Changes to a nanobody modelled against an ATP-cone protein

The starting design was a 120-residue nanobody that had no confidently modelled way of sitting on its target, an ATP-cone domain-containing protein from the Microgenomates group.

Target sequence: MRGVYNVKKKSGMTEPFDRSKVAGGVVRAGGTAEIAEQVATEVEAWLPTAAVDETVEAEQIRLKVIEVLKQIDPATAASFEAFKKVAEAGGV

Starting nanobody: QVQLQESGGGLVQAGGSLRLSCAASGSTSNIYGMGWYRQAPGKEREQVAGIFNNGRTYYADSVKGRFTISRDNDTVYLQMNSLKPEDTAVYYCAAIVLASPGSSEAKAYWGQGTQVTVSS

Predicted starting complex, target first:
Amino acid sequence: MRGVYNVKKKSGMTEPFDRSKVAGGVVRAGGTAEIAEQVATEVEAWLPTAAVDETVEAEQIRLKVIEVLKQIDPATAASFEAFKKVAEAGGV
Amino acid sequence: QVQLQESGGGLVQAGGSLRLSCAASGSTSNIYGMGWYRQAPGKEREQVAGIFNNGRTYYADSVKGRFTISRDNDTVYLQMNSLKPEDTAVYYCAAIVLASPGSSEAKAYWGQGTQVTVSS
């Protein structure tokens, strides 16, 4: 039932799914460790339903994180989503 | 609208310290978090530290134990100790402002950046 999943980046490169990266992103957005773990767990549990040939796009994972966060901590969801906007504006 | 004004950058020898300040002004009542990012020439901007309205803080692994973020009202500080040449970068203050309390919508605001140069 539980499998090894890979993440395909925008670059086309793949890497093994690492739930600690999901949790880390949530913490960087201001989420508690408890919320970060809950999000990581829900994302990991969702992977089998989203994967094609055991692979999930990185963007799909990002959107799932936002979806889960919106249900349990909307403020952290907003912050997490805004981090992409901050990174994109950072070229100044 | 929120405006961010950084100060405190400069030239310092390795092992030295600097304290950056960032004052937020304007519509600041819904600031969810403030933080510091840095960008060295030819590199992507990276988050250095963050402080959020619930008291939580974040530090990049490369600065843990050396940098301390703090907040007093709408001013955020970054105390940088034991500076290394690899800390040389433009440091940007950023703020995440919620559309309303508890909202899932937010805007990000940036300061103009302040140069930190650490000589060996």

The structures were computed rather than measured, and every statement about binding is a prediction drawn from those modelled interfaces. Numbering runs sequentially along each chain, without an antibody scheme. Each round changed the nanobody and compared it with the baseline, the best design up to that point.

Round 1. Should Y58R+A108L be adopted, the prediction was that the target would be held more weakly. The pair put a positive charge in CDR2 and a larger hydrophobic side chain in CDR3. Neither design settled into a reliable pose, so contacts could not explain the loss, and the start remained the baseline.

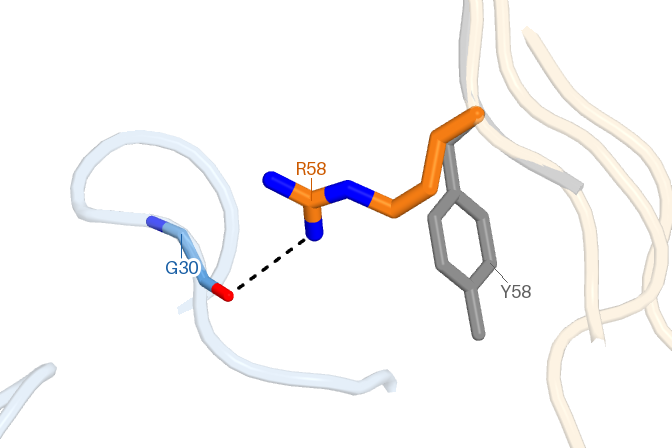
Y58R near target G30, with the old binder laid onto the new pose, the old side chain gray, the new one orange and target residues blue. The close-ups each come from a single predicted structure, whose polar contacts are dashed; the description keeps to bonds found in a majority of the models.

Round 2. Against the same baseline, Y58R alone lowered predicted affinity. Trading this aromatic ring for a flexible cation was therefore unfavorable even without A108L. The pose was still uncertain, and the tyrosine stayed.

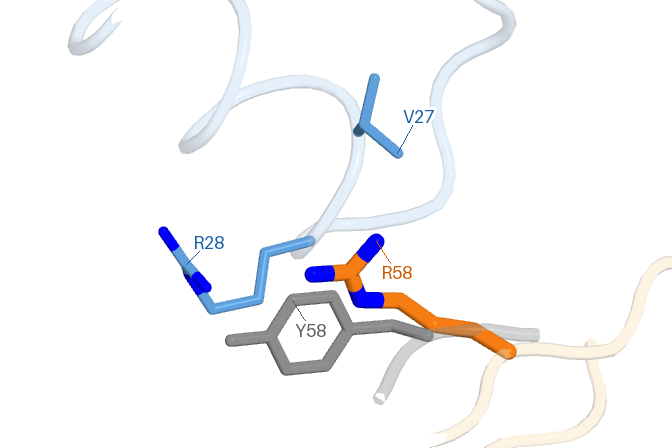
Y58R with target V27 and R28.

Round 3. After Y32D, the binder was expected to hold the target more loosely than the baseline did. A large CDR1 ring had become a short carboxylate, which is costly to bury, but there was no dependable pose to show whether burial was the problem.

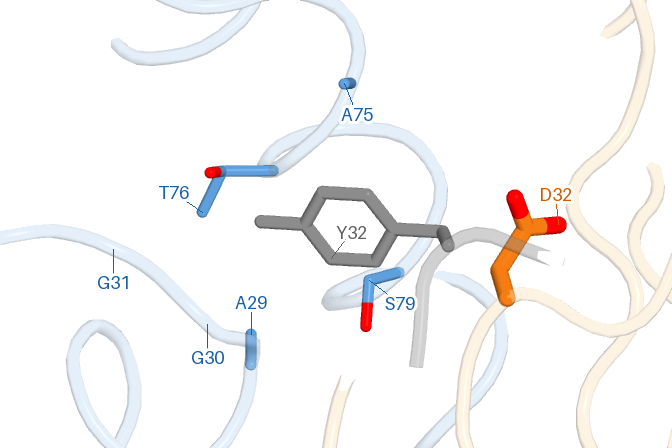
Y32D with target A29 to G31, A75, T76 and S79.

Round 4. Were F52L adopted, the modelled hold would be weaker. Leucine kept this CDR2 position hydrophobic but gave up the flat ring. With both placements unresolved, I could only suspect that shape mattered.

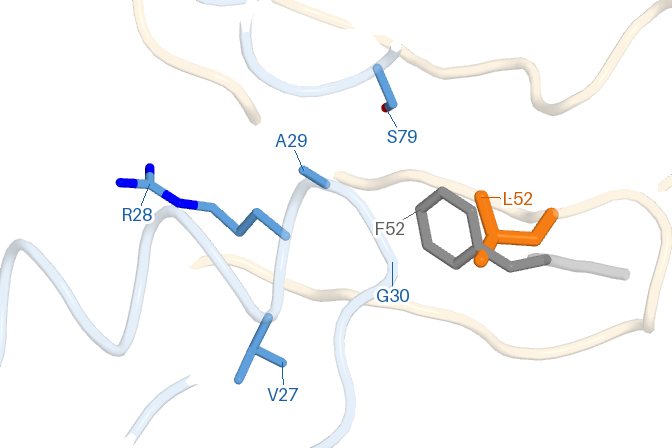
F52L with target V27 to G30 and S79.

Round 5. S104F left predicted affinity about at baseline. Replacing a small polar CDR3 side chain with a bulky ring neither settled the pose nor carried an evident penalty, and the serine was retained.

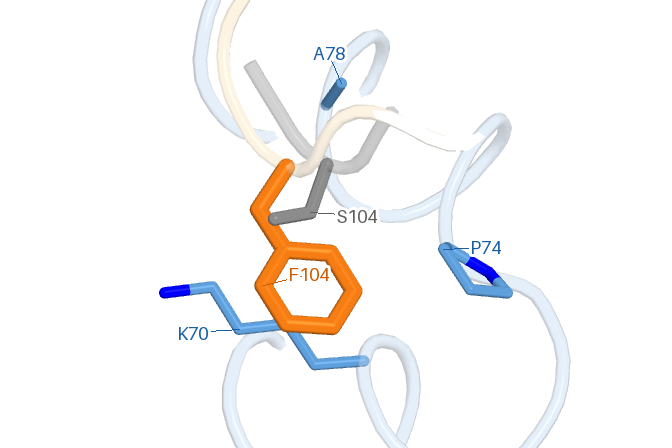
S104F with target K70, P74 and A78.

Round 6. After Y32V, the computed grip was looser than the baseline's. Again there were no trustworthy contacts to read. Since a small hydrophobic residue had now lost ground here just as a small acid had, the missing ring seemed the likely common cause.

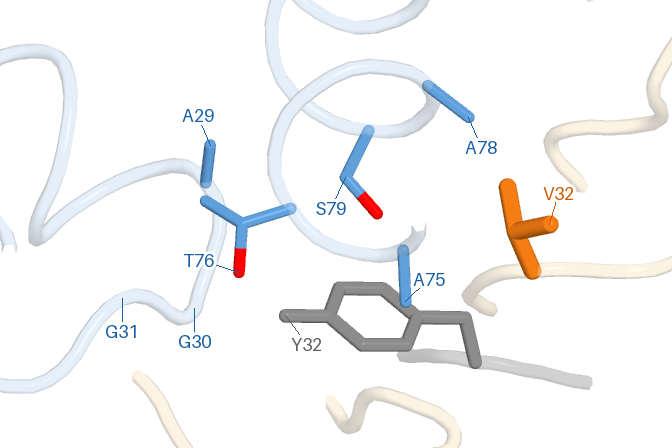
Y32V with target A29 to G31, A75, T76, A78 and S79.

Round 7. Should R56F be adopted, the target was expected to be held about equally tightly. CDR2 lost a charge and its hydrogen-bond donors, but a comparison between two poorly placed designs said little about their worth. The arginine stayed.

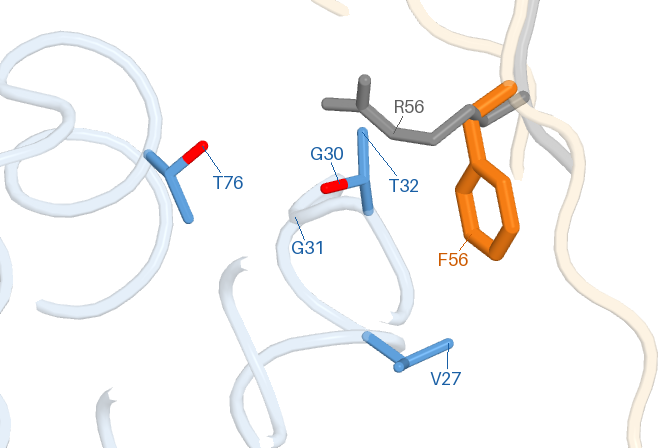
R56F with target V27, G30 to T32 and T76.

Round 8. Relative to the baseline, N54R raised predicted affinity, and it was carried forward. The nanobody now took up a defined pose, although the new CDR2 arginine made no persistent contact with the target. An indirect effect on loop shape or electrostatics was possible, but the contacts did not explain the gain.

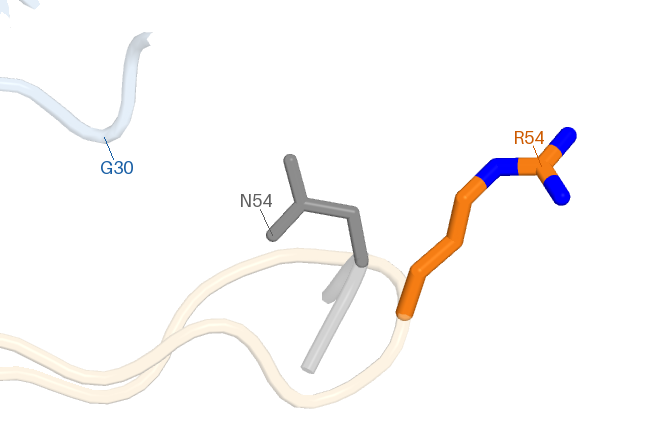
N54R near target G30.

Round 9. After K107T, the binder was predicted to hold on about as tightly as the new baseline. The CDR3 lysine had no lasting contact, and threonine only grazed the target's A82. This position seemed peripheral, and the change was dropped.

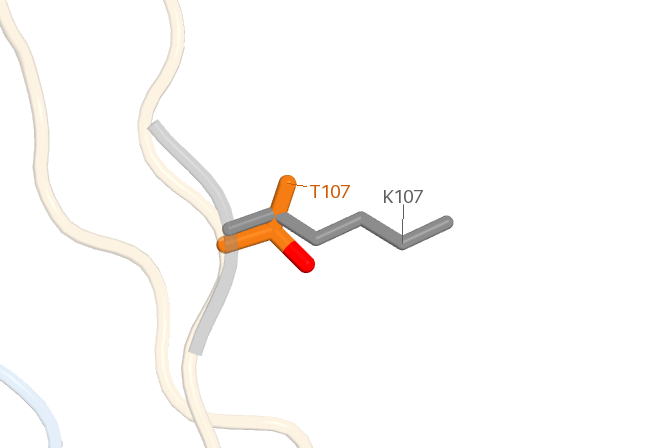
K107T, with no target residue close enough to be drawn.

Round 10. Were A108P adopted, the modelled hold would be much the same. Alanine had just brushed the target's A82, whereas proline rested against both A82 and V86. The extra nonpolar contact brought no net benefit, so alanine stayed.

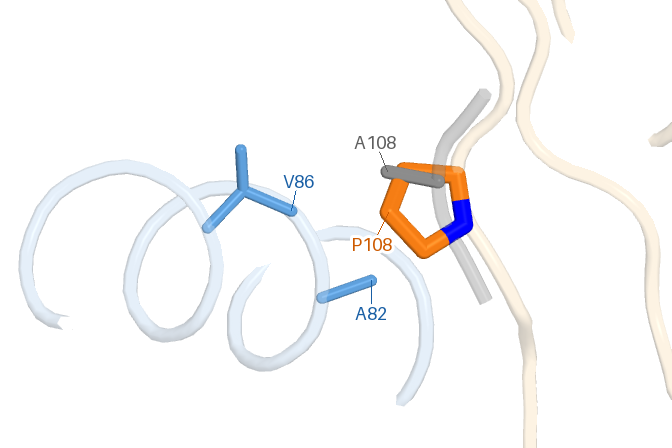
A108P with target A82 and V86.

Round 11. A108M kept computed affinity near baseline and was not retained. Methionine reached the target's F83 in place of alanine's light touch on A82. Elsewhere, binder R56 gained packing and a backbone hydrogen bond at target G31, and binder S104 met target K70, while binder Q47 lost its packing on target R28. These shifts may have offset one another.

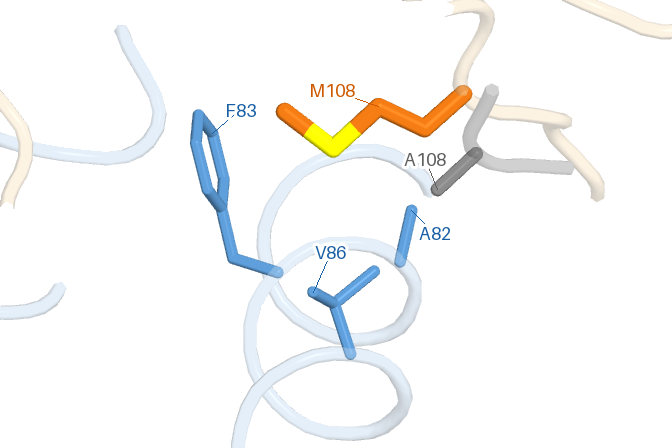
A108M with target A82, F83 and V86.

Round 12. After S104R, the expected grip was about as tight as the baseline's. Arginine lay against the target's P74 just as serine had, and found no additional partner. As with phenylalanine earlier, a larger side chain offered nothing here, and serine stayed.

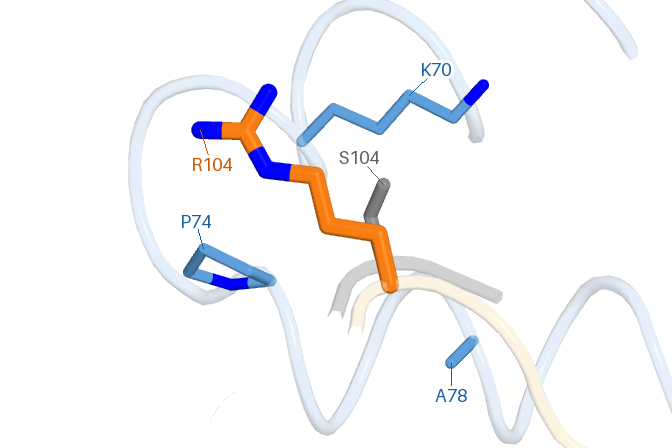
S104R with target K70, P74 and A78.

Round 13. Should F52L be adopted on the N54R background, the prediction was a far weaker hold. The phenylalanine had lain against the target's A29 and G30, and with leucine the defined pose was lost. Alanine and glycine leave the backbone exposed, and a flat ring probably covered that surface better than a branched chain could.

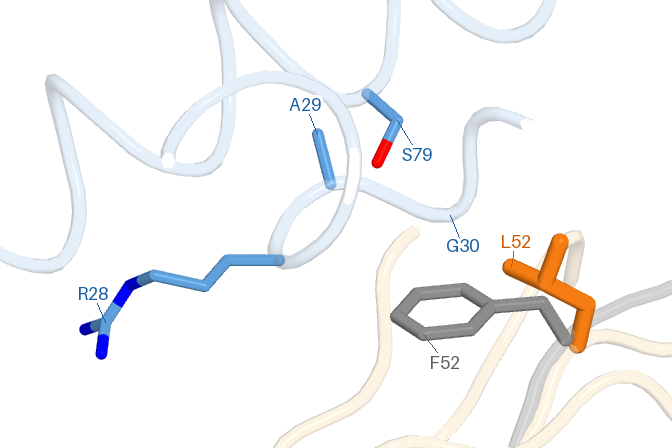
F52L laid onto the earlier design's pose, with target R28 to G30 and S79.

Round 14. Against the baseline, A106G raised predicted affinity by a large margin and was carried forward. The CDR3 alanine had pressed on the target's A78, which glycine only skimmed, and binder S104 gained contact with target K70. Removing the methyl group, or freeing the backbone, may have let the loop settle better along the helix. The K70 contact alone was an unlikely explanation, since it had also appeared in round 11 without a gain.

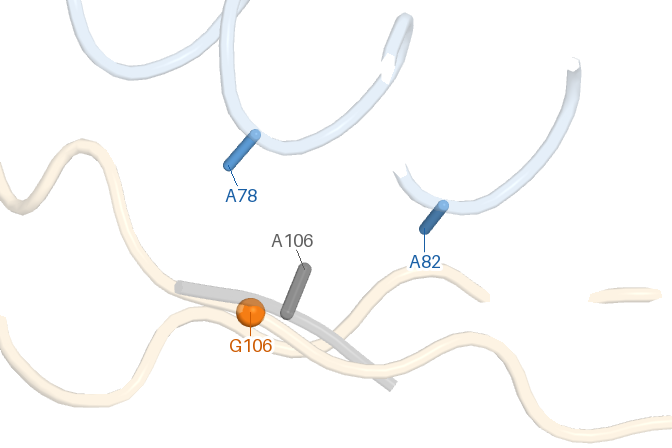
A106G with target A78 and A82.

Round 15. After A108I, the modelled binder held on more loosely than the N54R+A106G baseline. Alanine by now sat against the target's A82 and F83, and isoleucine met the same residues. Proline and methionine had been tolerated on the earlier background, so size alone was a poor explanation; isoleucine's branching may have fitted badly in this version of the loop.

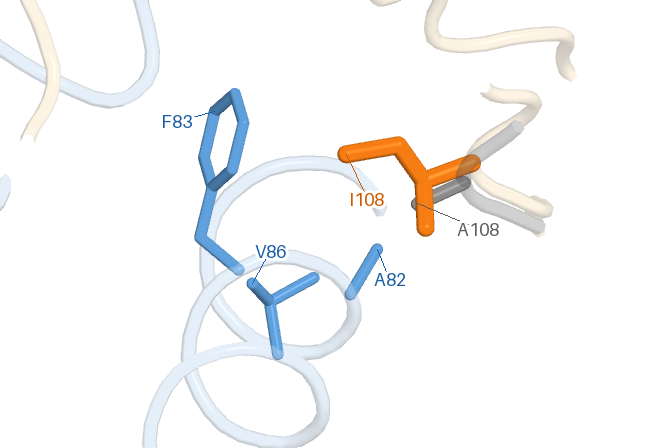
A108I with target A82, F83 and V86.

Round 16. Were R56Y+S104V adopted, the target was predicted to be held far more weakly. Binder R56 had hydrogen-bonded to the backbone of target G30 and G31 and lain against G30 and T32, while binder S104 had rested on target K70 and P74. The variant could no longer be placed reliably. Losing the arginine's bonds was a plausible cause, but neither change was tested alone, and the neutral results at both positions had come from other substitutions on earlier backgrounds.

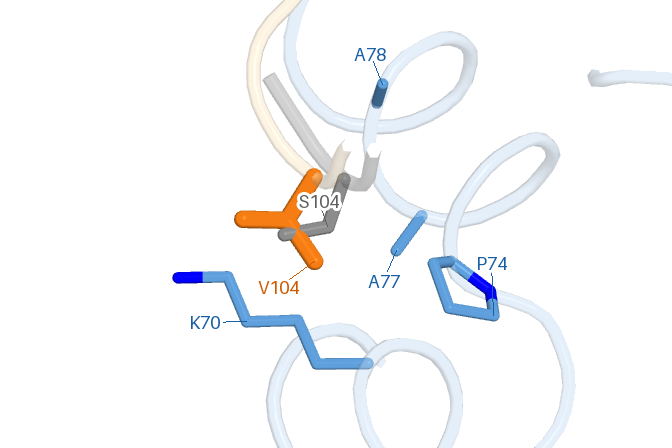
S104V with target K70, P74, A77 and A78.

Round 17. I96V left expected affinity about at baseline. Though one carbon shorter, valine kept this CDR3 position's contacts with the target's S79 and F83. Either branched hydrophobic residue apparently served, and isoleucine was retained.

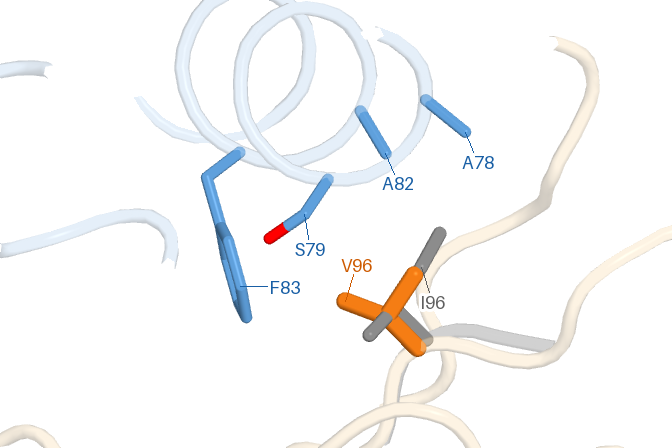
I96V with target A78, S79, A82 and F83.

Round 18. After Y32F+G55S, the binder was predicted to hold on more tightly than the baseline, and both changes were kept. Binder Y32 had hydrogen-bonded to the target's G30 backbone and to T76, while lying against A75 and S79. Phenylalanine gave up those bonds but packed against all of these residues, suggesting that the ring mattered more than its hydroxyl. CDR2 position 55 made no stable contact as glycine or serine, and framework W110 lost its contact with target V86. The gain could not be assigned to either change alone.

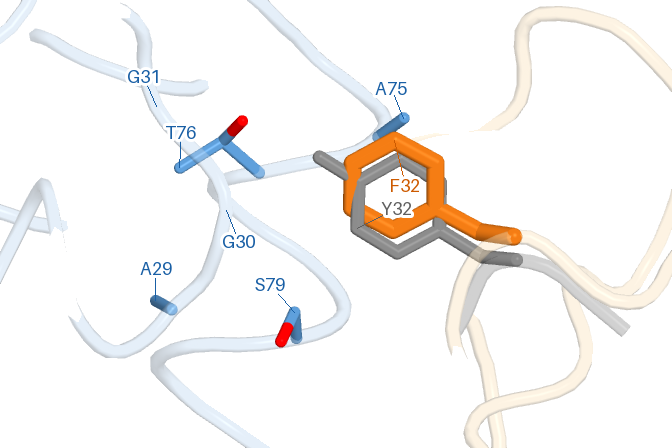
Y32F with target A29 to G31, A75, T76 and S79.

Round 19. Should F52V be adopted, the computed hold would be far weaker. Valine still touched the target's G30 but lost phenylalanine's contact with A29. Together with the leucine results, this suggested that the position needed a broad ring and that hydrophobicity alone was insufficient.

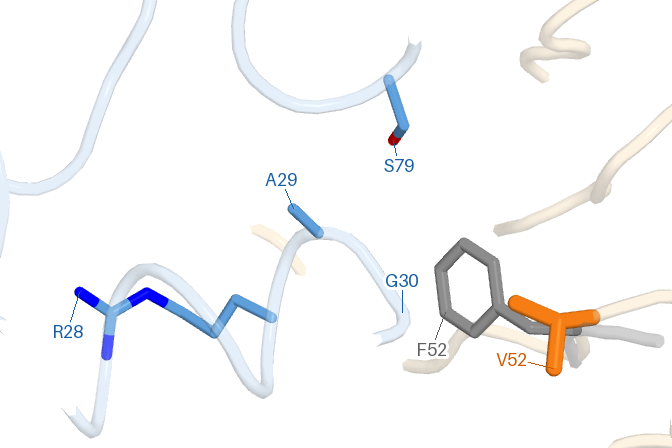
F52V with target R28 to G30 and S79.

The best design overall was that of round 18, carrying Y32F+N54R+G55S+A106G. It had a confidently modelled interface and was predicted to bind far better than the start.

Final nanobody: QVQLQESGGGLVQAGGSLRLSCAASGSTSNIFGMGWYRQAPGKEREQVAGIFNRSRTYYADSVKGRFTISRDNDTVYLQMNSLKPEDTAVYYCAAIVLASPGSSEGKAYWGQGTQVTVSS

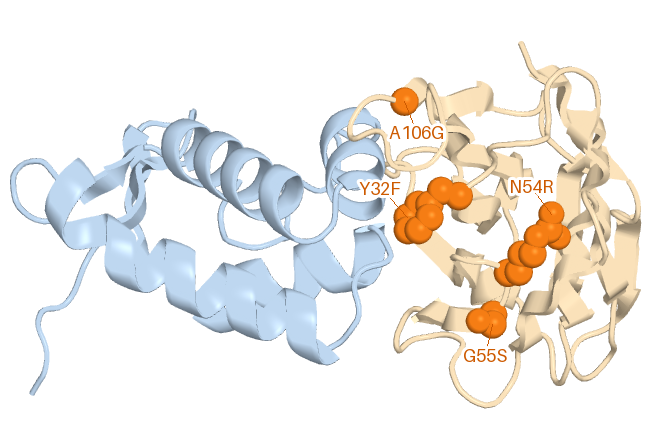
The final complex, with the target pale blue, the binder pale orange and side chains that differ from the start as orange spheres.

For this target, the predictions favor aromatic rings over the small residues where a helix runs into the G30 loop. Binder F52 covered target A29 and G30, and binder F32 bridged from G30 to A75, T76 and S79. Beside them, binder R56 hydrogen-bonded to the target's G30 backbone and lay against G31 and T32. Target R28 was met by binder Y58 and by framework Q47, which also hydrogen-bonded to its backbone.

Farther along, the models favor a hydrophobic cradle for target F83, made by binder Y37, A94, I96, A108 and W110, with valine acceptable at 96. They also favor glycine at binder 106, facing target A78. Along that helix, binder L98 rested on target A75, and binder S104 on K70 and P74. Binder E105 formed a salt bridge with target K70 but sat near the like-charged E81, a balance no round tested. Arginine at binder 54 is favored despite having no steady contact.

The predictions argue against giving up the rings at binder 32, 52 or 58, against isoleucine at 108, and against combining R56Y with S104V. Larger side chains at 104 or 108 brought no predicted gain, even when they touched more of the target.